# A nanobody against Immunity protein 10

The target was Immunity protein 10 from Streptosporangiaceae, or possibly one domain of it, and the binder was a 121-residue nanobody. All structures and binding outcomes here were computed, and none has been tested by experiment.

Target sequence: MVVRAANRDEDDELIMLGMAEYEDGSGNSLIFIVSREGEQDVELEMDAYCIVRETQATTYGGVTACELASGRLTVHFTEEAAGELDVRPVLRMDLQLDDRGVGLVRSGLREILSSGCRDERPRLSGL

Starting design: QVQLVETGGGLVQPGGSLRLSCAASGFFVNPLLIGWARQVPGKGLEWVSYISNQGDAYYQDSVKGRFTISRDNAKSTVYLQMNSLKPEDTAVYYCATALLRGGELRPIRSWGQGTQVTVSS

Here is the predicted structure of the unmutated complex.
């Protein structure tokens, strides 16, 4: 997947980090979302981060490792999460971003992927 | 940054029509479902209709056949055409983004101020 745009949005309730093919968020995309303060949306049950694609395929948790090196982001999923997202269990993303964009991805993923229980946190490298 | 602005509410008689507009711009609009939820007096917030960038539309059963959601990508605007309005449609309508969980539509938050729709004789 080629990433040409990344963006972060947050308020008191949520943190979102999005990566997309195009600057307006269109094309292939991947959005990571987590609740900040346990704001109750009982129906979402966002005790873990959420990942959603442009196809609306969605998984809650399920990242086992995440690596950023040399402009490539590699995300490893459980088989279940990969199936729910309709992706391969190892997803490689080419970050065609400037240094600010790569910094947004690094810091956003570190914050979002570190938000769960210690036993369920993915192994992070380069983040 | 996502910016959502709702317009088009008002007072209308039963059986009448209104068209709500949501000017929705920003990076996070295109990859997410966007549309309408409503705050009904005494019932809390409920979803009404949502549409994807690809034009896939979703409706609550109580509004199917009466409401039509559409999207104009050139204007970055989502519309809700509301026909055959009933007093029970009276609510504050919010433009919002949403996710699917287990095949169900879940609003994640409202980013707009809302627009009042009142259906009364």

Numbering runs sequentially along each chain and follows no antibody scheme.

The starting design laid CDR1 across the target's strands. Binder Phe27 rested on target Ala5, Asn7 and the Gly18–Ala20 stretch, while binder Phe28 lay against Asn7–Asp9, Met16–Gly18 and Ile31. The binder's Asn30 to Leu33 met target Asp24, Ile31 and Gln56. From CDR3, Leu99, Arg101 and Ile108 reached target Val52, Tyr60 and Leu14 respectively, and Arg109 formed salt bridges with target Asp9 and Asp11.

Each mutant was built on, and compared with, the best design so far, called the working design. Edits always name binder residues.

## CDR1 beside target Asp24 and Gln56

The Asn30→Asp mutant was predicted to bind far more weakly than the working design. Asn30 had hydrogen-bonded to the backbone of target Asp24, and with aspartate the binder could not be placed reliably. Aspartate has the same shape but cannot donate a hydrogen bond, and its charge probably sat poorly beside the target's acidic Glu23 and Asp24.

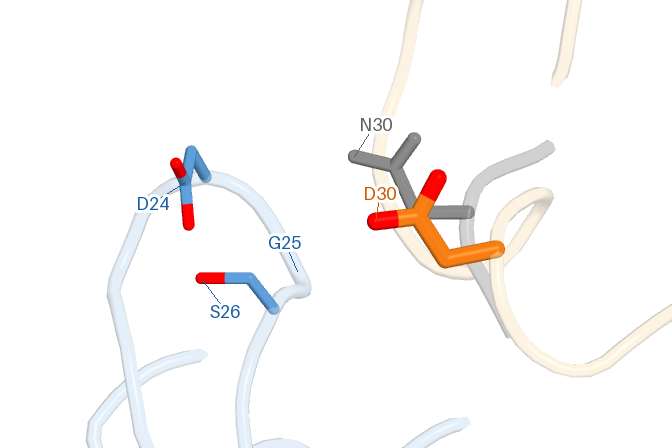
Asn30→Asp is shown near target Asp24, Gly25 and Ser26, with the old side chain gray, the new one orange and target residues blue. Dashes in these pictures mark polar contacts in a single prediction; the discussion ignores those that don't recur across predictions.

The Leu33→Gln mutant was expected to show weaker binding than the working design. Glutamine still lay against target Gln56, as leucine had, but the pose shifted. Binder Phe27 lost target Gly18, Met19 and Ala20, and Phe28 took over the latter two. The more polar side chain may have supported CDR1 less well.

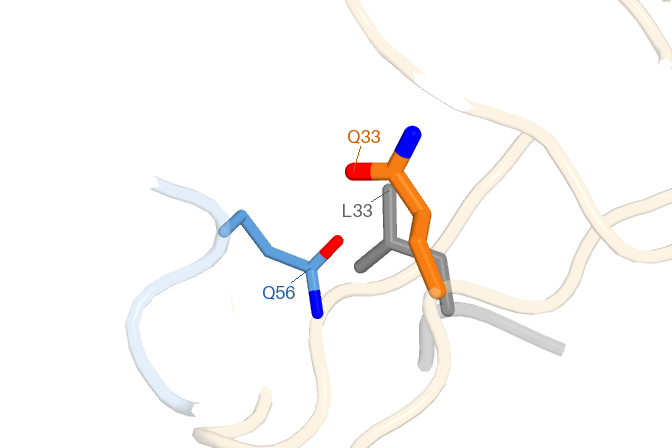
Leu33→Gln is shown beside target Gln56.

Taken together, Asn30→His and Arg106→Gly appeared to disfavor binding in the model. In a shifted pose, His30 gave up the bond to target Asp24, leaned on Ile31 and Glu54, and hydrogen-bonded to Gln56. Gly106 had no side chain to replace arginine's contact with target Leu44. The effects of the two edits could not be separated.

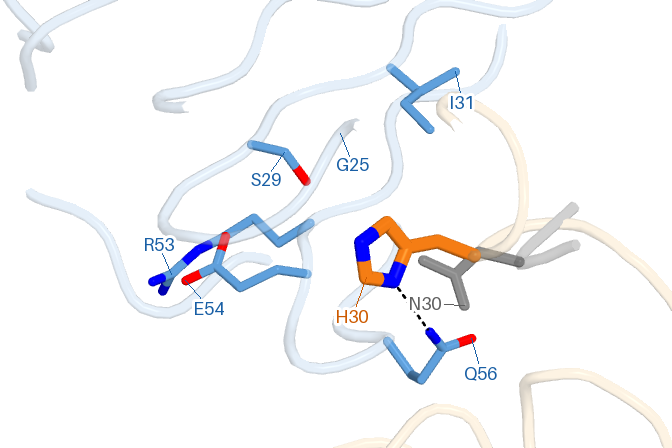
Asn30→His is shown among target Ser29, Ile31, Glu54 and Gln56, with the old binder laid onto the new pose.

## The hydrophobic residues of CDR1 and their CDR3 neighbors

Leu32→Ile with Arg101→Ser was a predicted regression from the working design. Ile32 kept leucine's contact with target Ile31. Arg101 had hydrogen-bonded to the backbone of target Leu44 and Glu45, whereas the short serine reached only Tyr60. Binder Arg106 also lost target Leu44. Those losses may have mattered, but this mutant did not isolate them.

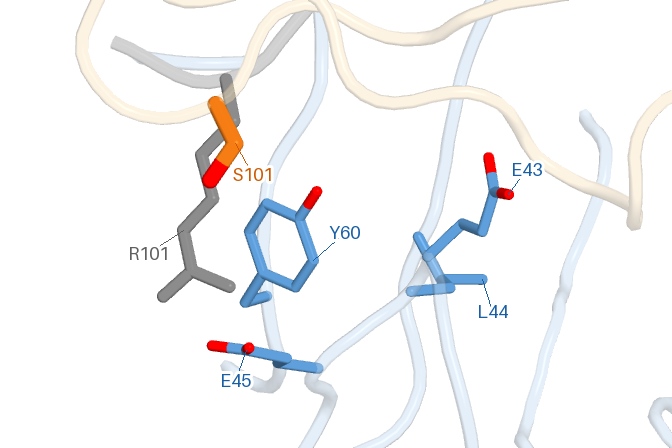
Arg101→Ser is shown with target Leu44, Glu45 and Tyr60.

Set against the working design, the Leu33→Pro mutant was modeled as a much weaker binder. Leucine had rested on target Gln56, and proline left no trustworthy pose. Proline restricts the backbone and removes its amide hydrogen, which could have distorted the end of CDR1.

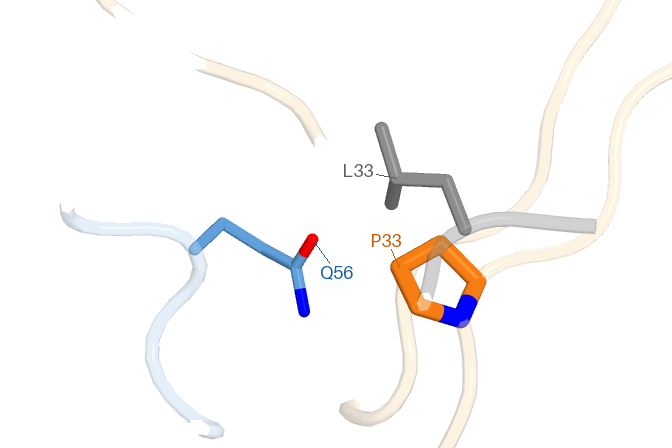
Leu33→Pro is shown near target Gln56, with the mutant laid onto the earlier design's pose.

The mutant carrying Phe28→Trp and Ile108→Arg was expected to bind far more weakly. Phe28 had fitted closely over the target's strands around Gly18, and Ile108 had covered target Leu14. The mutant had no dependable placement. Tryptophan may have been too large, or arginine too polar for a leucine partner, or both.

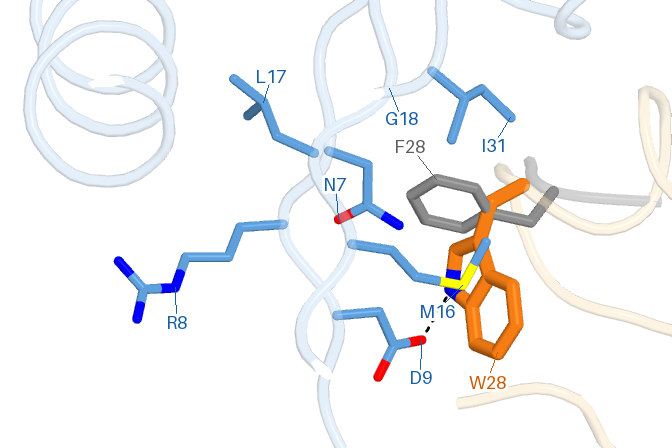
Phe28→Trp is shown with target Asn7–Asp9, Met16–Gly18 and Ile31.

On its own, Leu32→Ile was predicted to disfavor binding. This time isoleucine lost the contact with target Ile31 and only grazed Gln56. Branching nearer the backbone may have suited the site less well, although the contact had survived in the earlier double mutant. That mutant's decline therefore could not simply be blamed on Arg101→Ser.

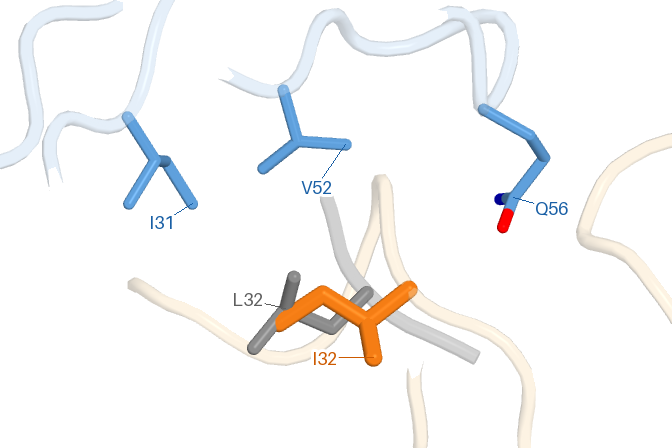
Leu32→Ile is shown near target Ile31, Val52 and Gln56.

Gly26→Ala with Leu33→Ile marked a large computed regression. Gly26 had brushed target Asp24 and Leu33 had met Gln56, but the mutant found no reliable pose. Both edits reduce backbone freedom, so either might have kept CDR1 from adopting its bound shape.

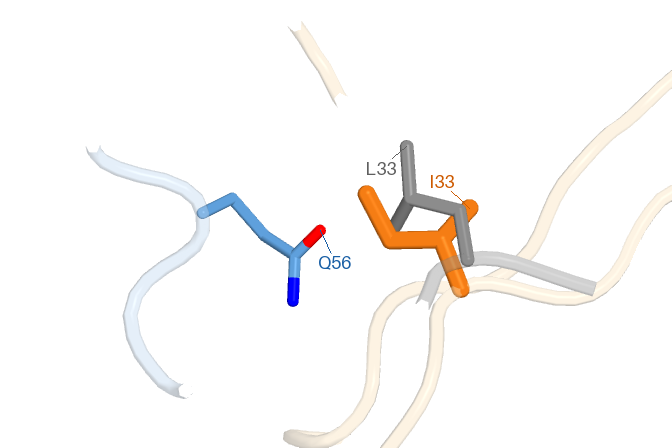
Leu33→Ile is shown beside target Gln56, with the mutant laid onto the earlier design's pose.

## The flanks at target Gly25 and Leu14

The mutant with Asn30→His and Ile108→Leu was predicted to bind more tightly than the working design. The contacts did little to explain this. His30 traded the bond to target Asp24 for a light touch on Gly25, and Leu108 met target Leu14 more faintly than isoleucine had. Binder Ser110 gained a backbone hydrogen bond to target Glu13, while Arg106 lost Leu44. His30 had also appeared in a less successful mutant, and neither edit could take the credit alone. Both were carried into the new working design.

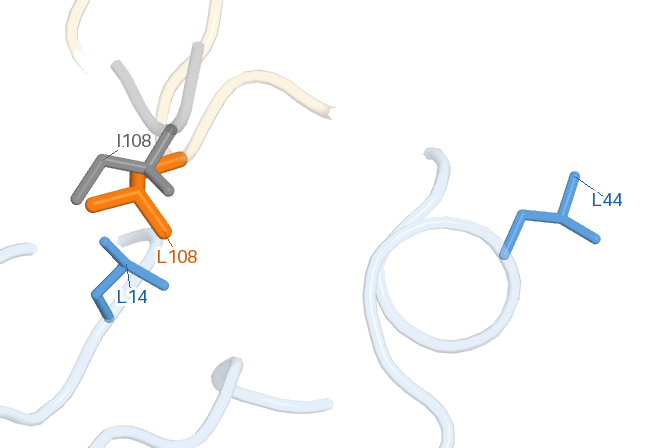
Ile108→Leu is shown with target Leu14 and Leu44.

## CDR1 and CDR3 over the target's strands

The mutant combining Phe28→Gln and Leu33→His was expected to bind much more weakly than this working design. No credible pose remained. Glutamine removed the flat ring that had covered target Met16–Gly18, and histidine put a polar ring against target Gln56. Either could have been responsible, since Leu33 had already proved sensitive.

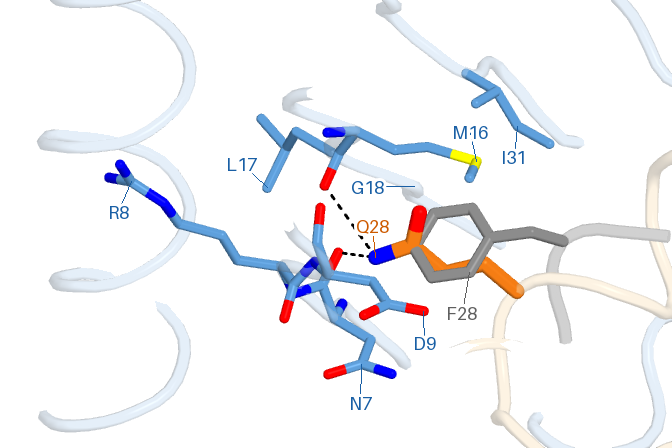
Phe28→Gln is shown with target Asn7–Asp9, Met16–Gly18 and Ile31.

As a pair, Leu99→Phe and Leu100→Val appeared to disfavor binding strongly in the model. Phe99 left target Val52 for Leu14, Ile33 and Cys50, while Val100, like leucine, only skimmed Tyr60. The pose shifted, costing binder Arg109 its salt bridges to target Asp9 and Asp11, and Phe27 its contact with Glu23. The ring found hydrophobic partners, but perhaps only by displacing the rest of the binder.

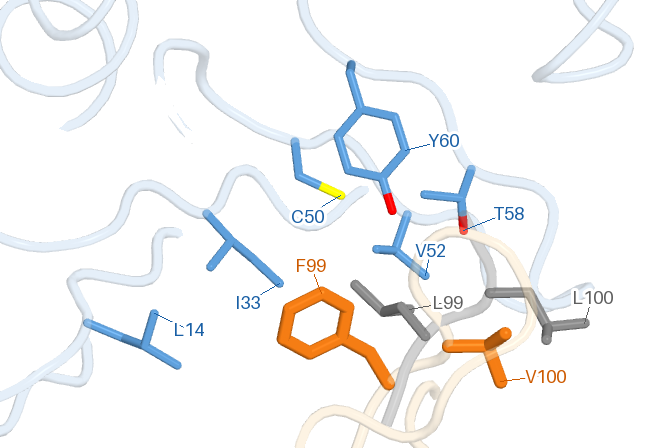
Leu99→Phe and Leu100→Val are shown with target Leu14, Ile33, Cys50, Val52 and Tyr60.

Leu33→Ser with Leu99→Phe was a steep predicted step down. The leucines had met target Gln56 and Val52 respectively, and without them the binder could not be positioned with confidence. Serine may have offered too little nonpolar surface and phenylalanine too much bulk, though their shares were unresolved.

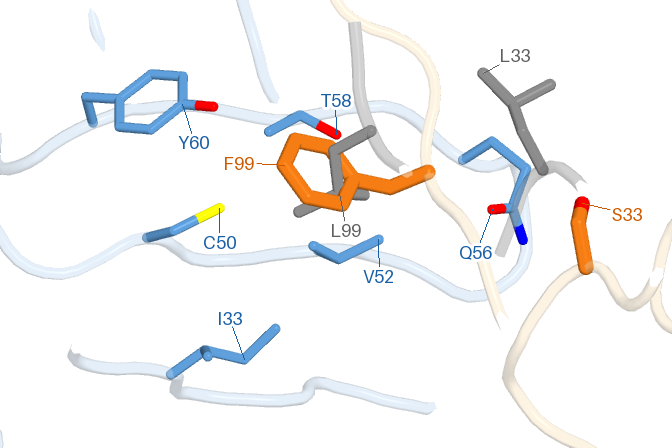
Leu33→Ser and Leu99→Phe are shown with target Ile33, Cys50, Val52 and Gln56.

Compared with the working design, the Leu32→Tyr mutant was predicted to bind far more weakly. Leu32 had been hydrogen-bonding to target Gln56 through its backbone, and tyrosine gave no reliable pose. Alongside the isoleucine result, this suggested a site particular about shape, where other side chains could upset the backbone's placement.

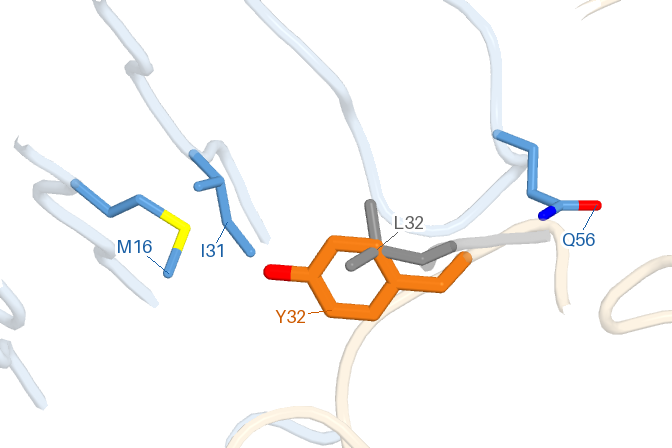
Leu32→Tyr is shown near target Met16, Ile31 and Gln56, with the mutant laid onto the earlier design's pose.

The mutant with Phe27→Gln and Leu99→Phe was expected to show much weaker binding. Gln27 exchanged the ring's broad contact around target Ala5, Gly18 and Ala20 for a hydrogen bond to the Glu23 backbone. Binder Phe28 slid toward target Ala5, Ala6 and Met19, leaving Arg8, Asp9 and Met16, and Phe99 moved from target Val52 to Ile33. Losing the ring plausibly hurt, but Phe99 had accompanied other large declines too.

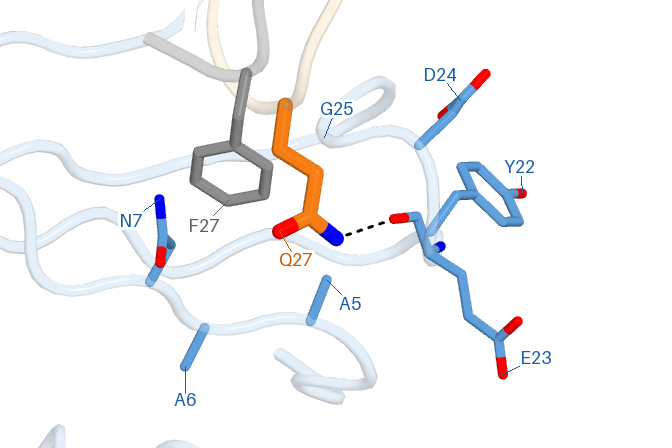
Phe27→Gln is shown with target Ala5–Asn7 and Tyr22–Gly25.

Taken alone, Pro31→Asn was predicted to favor binding. Proline had rested on target Ile31. Asparagine kept that contact, added Val52, and hydrogen-bonded to target Ser29 and the backbone of Val52 and Arg53. Its small amide, able both to donate and to accept, probably satisfied polar groups that proline's ring could not. Binder His30 also bonded to the target Asp24 backbone, and Leu99 moved from target Val52 to Ile33. The gain came even though Arg109 lost its salt bridges to target Asp9 and Asp11, and the edit was kept.

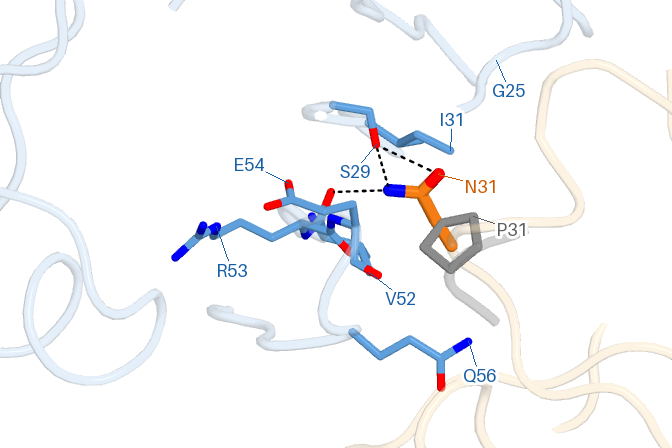
Pro31→Asn is shown with target Ser29, Ile31, Val52, Arg53 and Gln56.

## The resulting interface

The best design overall carried Asn30→His, Pro31→Asn and Ile108→Leu. It was predicted to bind far better than the starting design, with moderate confidence in the modeled interface.

Final design: QVQLVETGGGLVQPGGSLRLSCAASGFFVHNLLIGWARQVPGKGLEWVSYISNQGDAYYQDSVKGRFTISRDNAKSTVYLQMNSLKPEDTAVYYCATALLRGGELRPLRSWGQGTQVTVSS

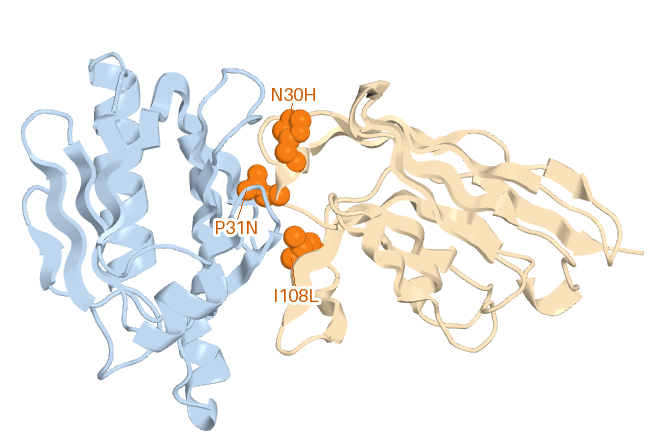
The final complex is shown with the target pale blue, the binder pale orange and the side chains that differ from the start as orange spheres.

The predictions favored an interface carried mainly by CDR1. Binder Phe27 and Phe28 spread flat rings over the target's strands around Asn7 and Gly18, and every mutant replacing either fared much worse, though always with a second edit. Position 31 was best served by asparagine, bonding to target Ser29 and the Val52–Arg53 backbone. Position 30 accommodated histidine near target Asp24, while aspartate was strongly disfavored.

Leucine was preferred at binder positions 32 and 33, beside target Gln56. The predictions argued against isoleucine or tyrosine at 32, and against glutamine or proline at 33. In CDR3, they supported keeping leucine at 99 and 108 and Arg101 against target Tyr60, on evidence from paired edits only. Binder Arg109 ended up paired with target Glu13, so its original salt bridges seemed dispensable. Overall, the models favored preserving the existing ring and leucine shapes, avoiding extra aromatic bulk, and offering a small hydrogen-bonding side chain where the target's backbone lay within reach.